How does a small protein grip a surface where oily aromatic rings lie among hydroxyls and charged groups? It has to cover the rings without burying their polar neighbors unpartnered. That is the problem posed by our target, a putative host cell surface-exposed lipoprotein from Actinomycetes that contains an Ltp-like helix-turn-helix region.

The target sequence is: MEEPPAPPVAEAPPAPEAPPAASLSQQNAIGSAESYLDFSAFSRTGLIGQLEFEGFSTEDATFAVDSIAPDWNAQAAEKAQSYLDFSTFSRQGLIDQLVFEGFSVAEAEHGATAVGY

The starting design, a 91-residue minibinder, is: EEEEEEETEEEKAIIIFIFRDFLRNRKKFEKVYEKVEEGDDDEEEIEDEAIEIIKELGEEEFPDYPIDDEKFWKKVAKKLIKWFRKRKKKK

Predicted structure:
């Protein structure tokens, strides 16, 4: 005795994500992130947050920043130099400021060491 | 040797916050950036534009620590513009 088969195969999950041409929104986020990086240095979370402030979704901002994949240690060093060009800091004060900017402690220590602290 | 005025801890926090915002918010400071990049010789106009922005920012972000000293705001504007000019020349 054949029972009717179960209902049709369950709907497949969404198609596998392609590593695709960036959408227009993603391309704009990349362009904006690149413009910010050309002007100043940022931590990863700081740059994502900057793009979110402009109105990009967290998803698009994260995609853009990770697609560019800056050297975050180099960013910390550049940011540290920017602060020292503007004001004076103790080593710990500079590290604290970089952590406030969203750099990890390791990145902040790298930045302080790179500028001669 | 020039005598340097000491900022209070609150003033230093405001100065650092303004510098951070200056580096992050290109659109807010767009007119200042454009005038410096064009090589505009009108220092007073550039400073006045920057003062207007940073004073509003400081009052908005630090309402519990108002600074009613135009000398303070002018000093901060000069530091920002001097910093930005040095950055452009290094390139």
């Amino acid at each position: 005795m054949e029972e009717p088969p179960a209902p049709p195969v369950a709907e497949a999950p969404p198609a596998p994500e392609a590593p695709p041409a960036a959408s227009l929104s993603q391309q704009n986020a990349i362009g904006s992130a690149e413009s910010y990086l050309d002007f100043s240095a940022f931590s990863r979370t700081g740059l994502i947050g900057q793009l979110e402030f402009e109105g990009f979704s967290t998803e698009d901002a994260t995609f853009a920043v990770d697609s560019i994949a800056p050297d975050w240690n180099a960013q910390a060093a550049e940011k540290a130099q920017s602060y020292l060009d503007f004001s004076t800091f103790s080593r710990q004060g500079l590290i604290d400021q970089l952590v406030f900017e969203g750099f990890s402690v390791a990145e902040a220590e790298h930045g302080a060491t790179a500028v001669g602290y | 040797e020039e005598e340097e005025e000491e900022e209070t801890e609150e003033e230093k926090a405001i100065i650092i916050f303004i510098f951070r915002d200056f580096l992050r918010n290109r659109k807010k400071f767009e007119k200042v950036y454009e005038k410096v990049e064009e090589g505009d010789d009108d220092e007073e106009e550039i400073e006045d534009e920057a003062i207007e922005i940073i004073k509003e920012l400081g009052e908005e972000e630090f309402p519990d620590y108002p600074i009613d000293d135009e000398k303070f705001w002018k000093k901060v504007a000069k530091k920002l513009i001097k910093w930005f000019r040095k950055r452009k020349k290094k390139k």

All structures and effects on binding described here come from computational prediction, not laboratory measurement. The binder meets the target mainly through helices 1 and 4, with help from helix 2. Each mutant carries one swap and is compared with the current lead, initially the starting design.

We begin with F19M. The binder's F19, in helix 1, rests against the target's S82, Y83 and F86. The swap is predicted to be damaging, and the complex has no reliable modelled arrangement. Methionine is hydrophobic, but its flexible chain probably cannot replace a flat ring among aromatic neighbors.

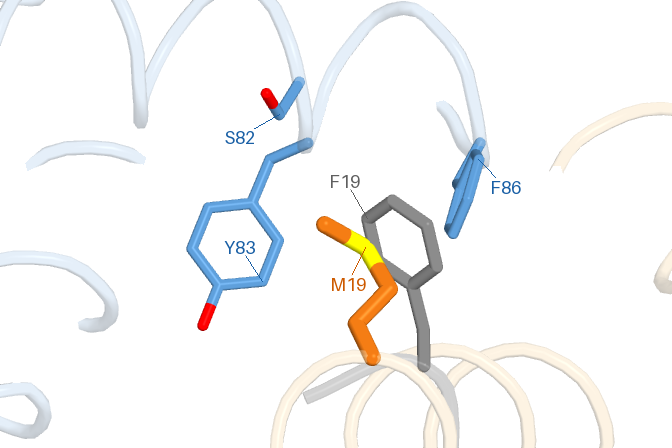
F19M beside target S82, Y83 and F86, with the old side chain gray, the new one orange and target residues blue. Only one of the repeated predictions is pictured each time, with dashes for its possible hydrogen bonds; the text follows the consensus of the predictions, so the two can differ.

R24W changes a helix 1 arginine that touches the target's F42 and hydrogen-bonds through its own backbone to target Q50. This mutant is computed to be unfavorable. Its placement is too uncertain to assign contacts, though a rigid, bulky indole may fit poorly where a flexible, charged chain lay.

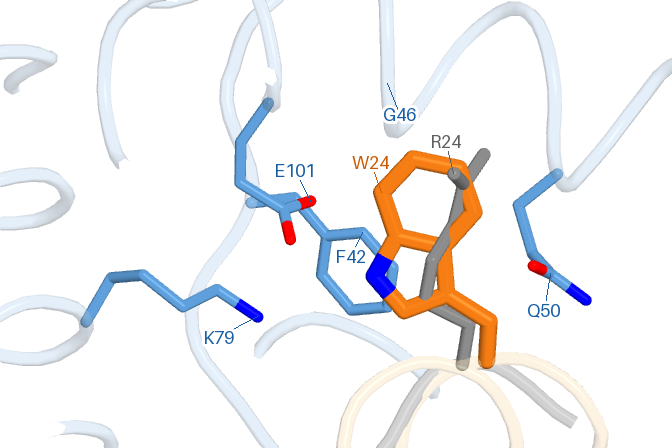
R24W with target F42, Q50 and E101.

In helix 4, L80A shortens a leucine that lies against the target's F86. The prediction is that this is damaging, and no dependable binding geometry emerges. Alanine presumably leaves the ring less covered and may also loosen the binder's own packing.

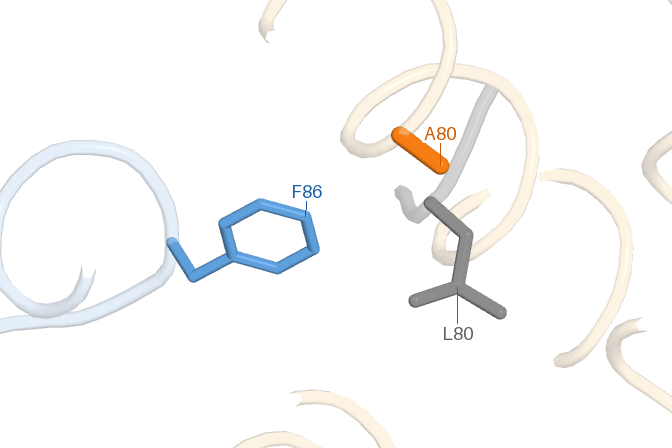
L80A and target F86.

F19N returns to the ring that meets target S82, Y83 and F86. The swap is predicted to be severely damaging, again without a trustworthy arrangement. Asparagine is both small and polar, which may explain a larger penalty than methionine's: it gives up hydrophobic contact as well as the ring.

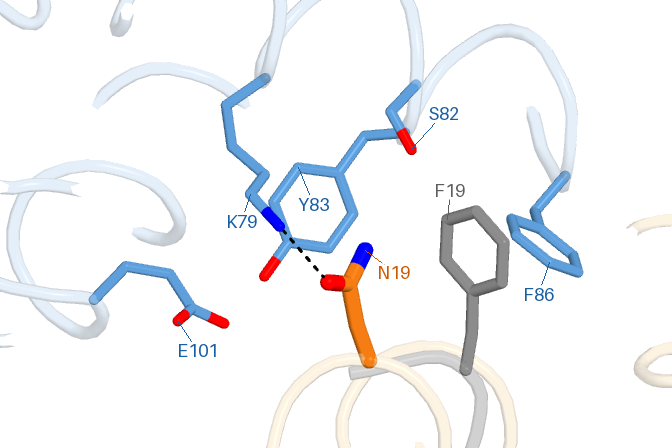
F19N near target S82, Y83 and F86.

Y33F removes the hydroxyl from a helix 2 tyrosine touching the target's F39. This is predicted to be tolerated, with essentially no change, so the current lead stays. The new ring still meets F39, suggesting that the hydroxyl matters little. Elsewhere, binder K12 gains a hydrogen bond to target T88 and binder L23 settles against target S40, while binder R26 loses its hydrogen bond to the backbone of target S35.

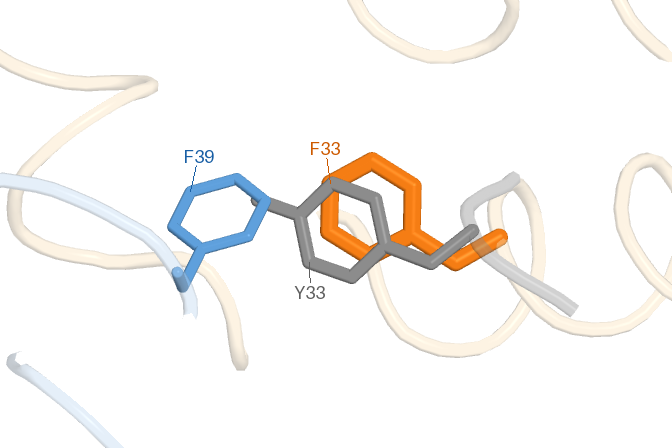
Y33F and target F39.

L23V alters a helix 1 leucine that only grazes the target's F39, S40, F42, K79 and S82. The result is computed to be favorable, and this mutant becomes the current lead. Valine nestles against F39, S40 and F42. Binder R24 also touches target Q50, binder W83 hydrogen-bonds to target S82, and binder K86 forms a salt bridge with target D85. A shorter side chain making firmer contact suggests that leucine was holding the surfaces apart.

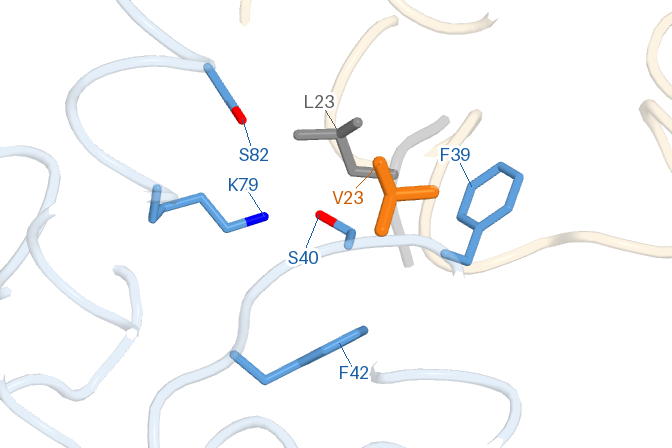
L23V among target F39, S40, F42, K79 and S82.

Next comes I16L, at a helix 1 isoleucine that now contacts the target's Y83 and F89. It is predicted to be damaging. Leucine keeps Y83 but loses F89. Binder V23 also leaves target S40 and F42, and binder W83 loses its hydrogen bond to target S82. Moving the side chain's branch point apparently disturbs the seating of the whole helix.

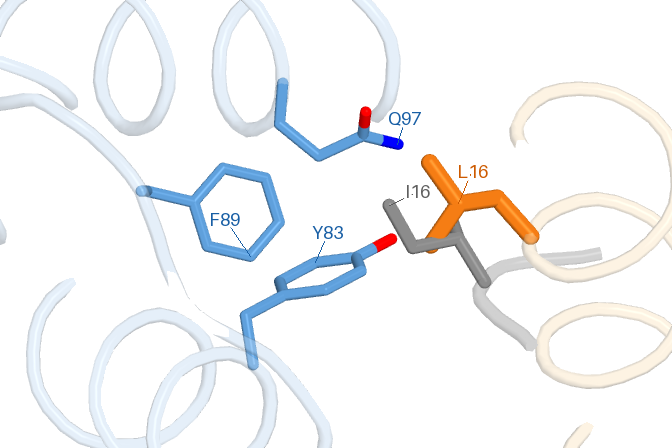
I16L with target Y83, F89 and Q97.

F19Y adds a hydroxyl to the binder ring lying against target S82, Y83 and F86. This swap is predicted to be advantageous and joins L23V in the current lead. Tyrosine no longer presses on S82, but keeps Y83 and F86 and hydrogen-bonds to the target's K79. Unlike methionine or asparagine, it preserves the aromatic face, and its polar tip probably helps because a partner is within reach.

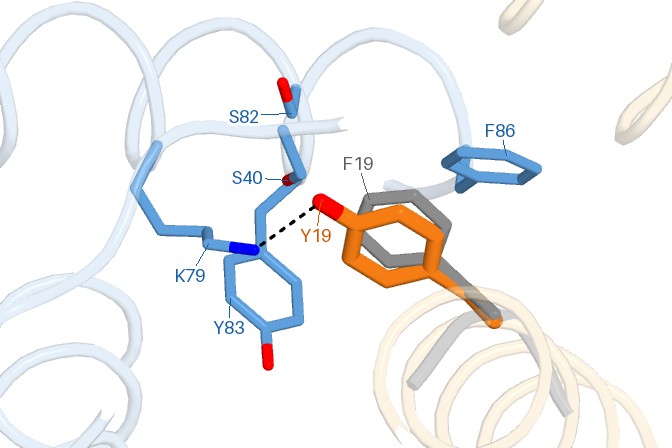
F19Y beside target K79, S82, Y83 and F86.

R24K revisits the binder arginine whose backbone hydrogen-bonds to target Q50. Computed to be favorable, it is carried into the current lead. Lysine retains that bond and lies against the target's F53, although binder R20 loses some close contact with target E101. A slimmer chain may fit beside the ring better than arginine or tryptophan while keeping a charged tip for water.

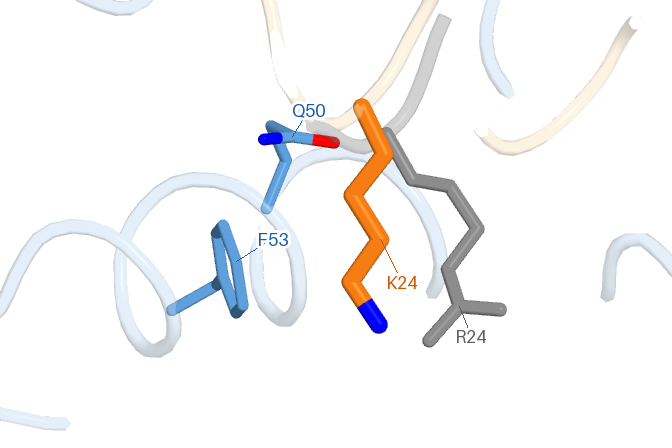
R24K with target Q50 and F53.

E2D shortens a glutamate in a binder loop that has no persistent contact with the target. The swap is predicted to be tolerated, making no real difference, and is not kept. Aspartate finds no steady partner either, as one might expect for a like-charged replacement away from the interface.

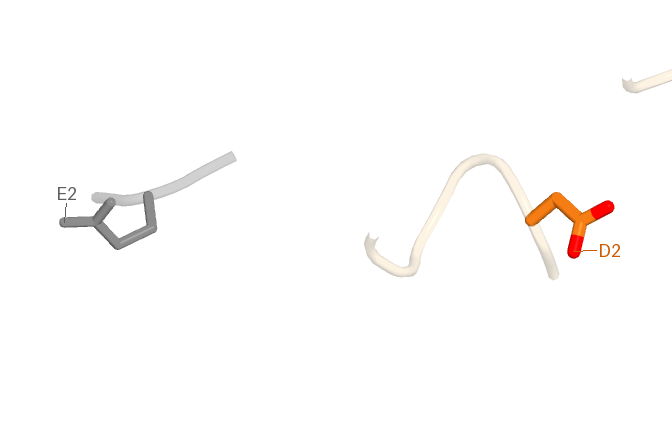
E2D, with the old binder superimposed on the new pose and no target residue near enough to draw.

I15L changes a helix 1 isoleucine that sits against the target's F86. It is computed to be strongly unfavorable. Leucine only brushes the ring. The isomers are equally large and similarly oily, so shape is the likely issue.

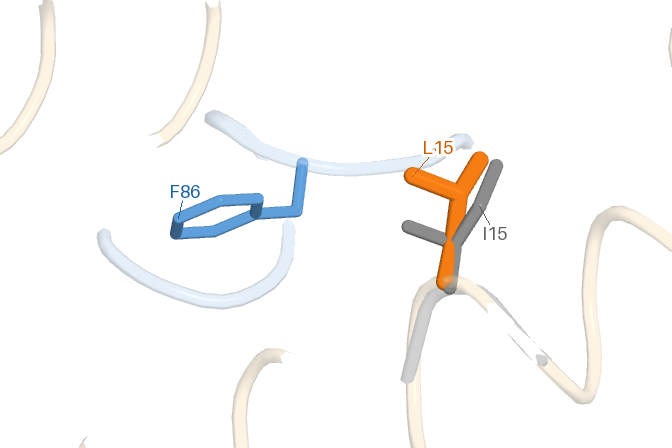
I15L and target F86.

V23M lengthens the binder valine lodged against target F39, S40 and F42. The mutant is predicted to be severely damaging, and its position on the target becomes uncertain. Together with valine's advantage over leucine, this suggests a shallow space with little room for a long side chain.

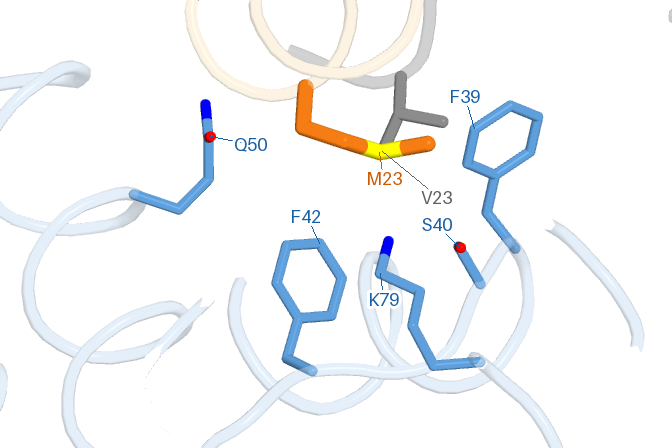
V23M near target F39, S40 and F42.

At the binder's C-terminus, K91R replaces a loop lysine touching the target's D38. It is predicted to be tolerated, with no clear gain, so the current lead stands. Arginine makes only glancing contact with D38, and binder R87 loses a hydrogen bond to the backbone of target L37. These peripheral contacts seem to count for little.

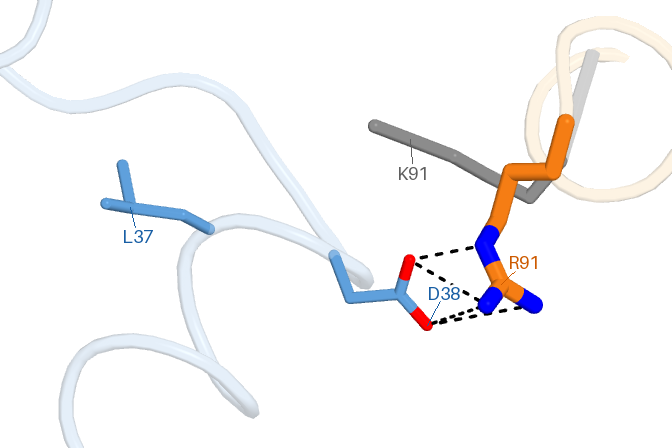
K91R with target L37 and D38.

K24M removes the charge from the binder lysine that touches target F53 and bonds through its backbone to target Q50. The computed effect is highly unfavorable. Methionine keeps the backbone bond but lies against Q50 instead of F53, and binder N25 loses F53 too. Since tryptophan also fared poorly, the position may need a charged tip, perhaps because the target's acidic E54 adjoins F53, though no salt bridge appears.

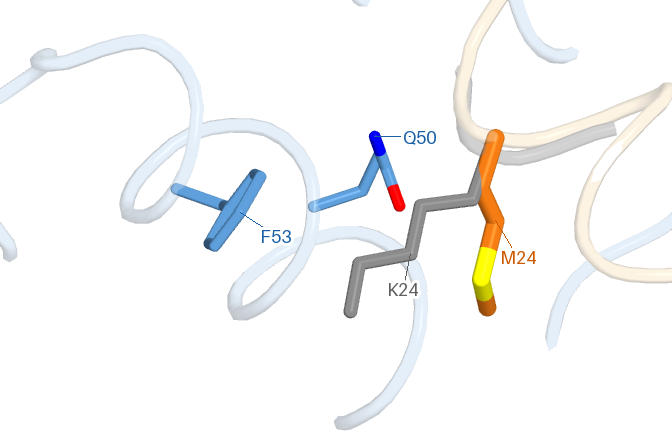
K24M with target Q50 and F53.

R87Q replaces a well-connected helix 4 arginine. It hydrogen-bonds to the backbone of target L37 and F39, touches target F39 and S40, and forms a salt bridge with target E78. The swap is predicted to be advantageous and enters the current lead. Yet glutamine merely skims target F39, E78 and S82. The contacts do not explain the gain, so counting them would have misled us.

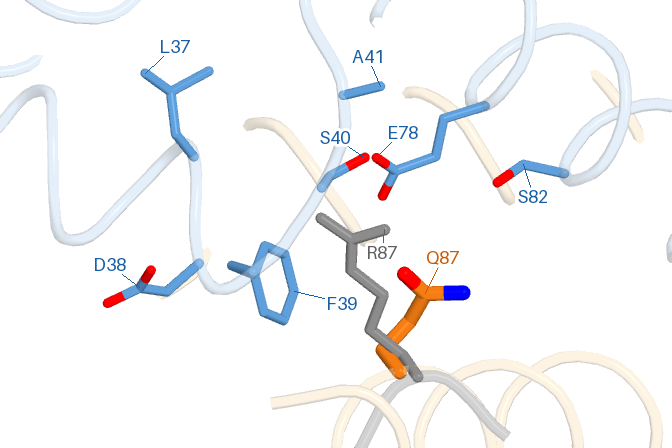
R87Q near target L37, F39, S40, E78 and S82.

I15L is now tried in the lead containing Q87, where the binder's isoleucine still rests on target F86. It is computed to be unfavorable, though less severely than before. This time leucine stays against F86, and binder K12 gains a hydrogen bond to the backbone of target T88. Those contacts do not account for the loss, but both backgrounds point to a preference for isoleucine's shape.

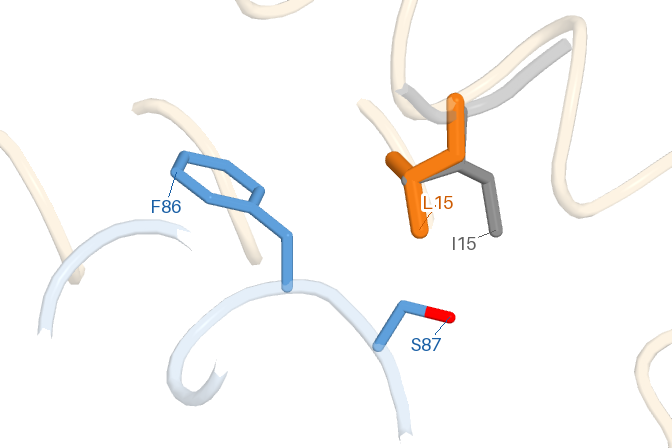
I15L with target F86 and S87.

The best design overall combines F19Y, L23V, R24K and R87Q. It is predicted to be far better than the starting design, and its interface is modelled with confidence.

Its sequence is: EEEEEEETEEEKAIIIFIYRDFVKNRKKFEKVYEKVEEGDDDEEEIEDEAIEIIKELGEEEFPDYPIDDEKFWKKVAKKLIKWFRKQKKKK

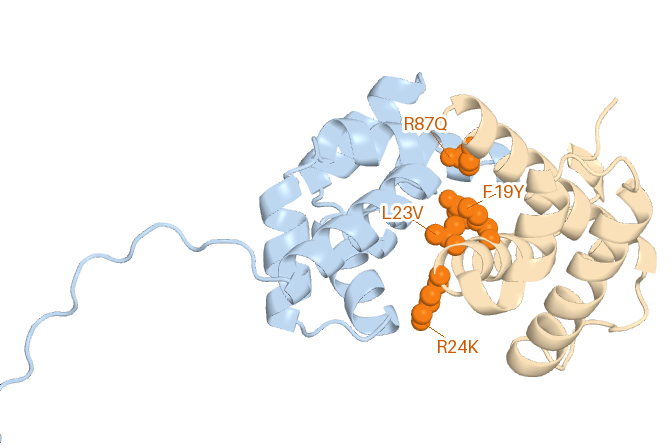
The final complex, with the target pale blue, the binder pale orange and side chains that differ from the start as orange spheres.

What, then, does this target want? The predictions favor close hydrophobic cover for its F86, supplied by binder I15, Y19, L80, W83 and K79, and for its Y83 and F89, reached by binder I16. Isoleucine is preferred at binder positions 15 and 16, and leucine over alanine at 80. Position 19 calls for an aromatic ring, preferably tyrosine, whose hydroxyl reaches target K79. Position 23 suits a compact valine against target F39, S40 and F42, while binder W83, F84 and either tyrosine or phenylalanine at 33 also cover F39.

Around these rings, the predictions favor lysine at binder position 24, beside target F53, and glutamine over arginine at 87. In the final model, binder R20, K86 and K90 form salt bridges with target E101, D85 and E78, respectively, although no swap tests them. Conservative changes at the binder's termini offer little. The choices predicted to weaken binding, and so to avoid, are losing the ring at 19, lengthening 23, putting a hydrophobic residue at 24, trimming 80 to alanine, and treating leucine as interchangeable with isoleucine at 15 or 16.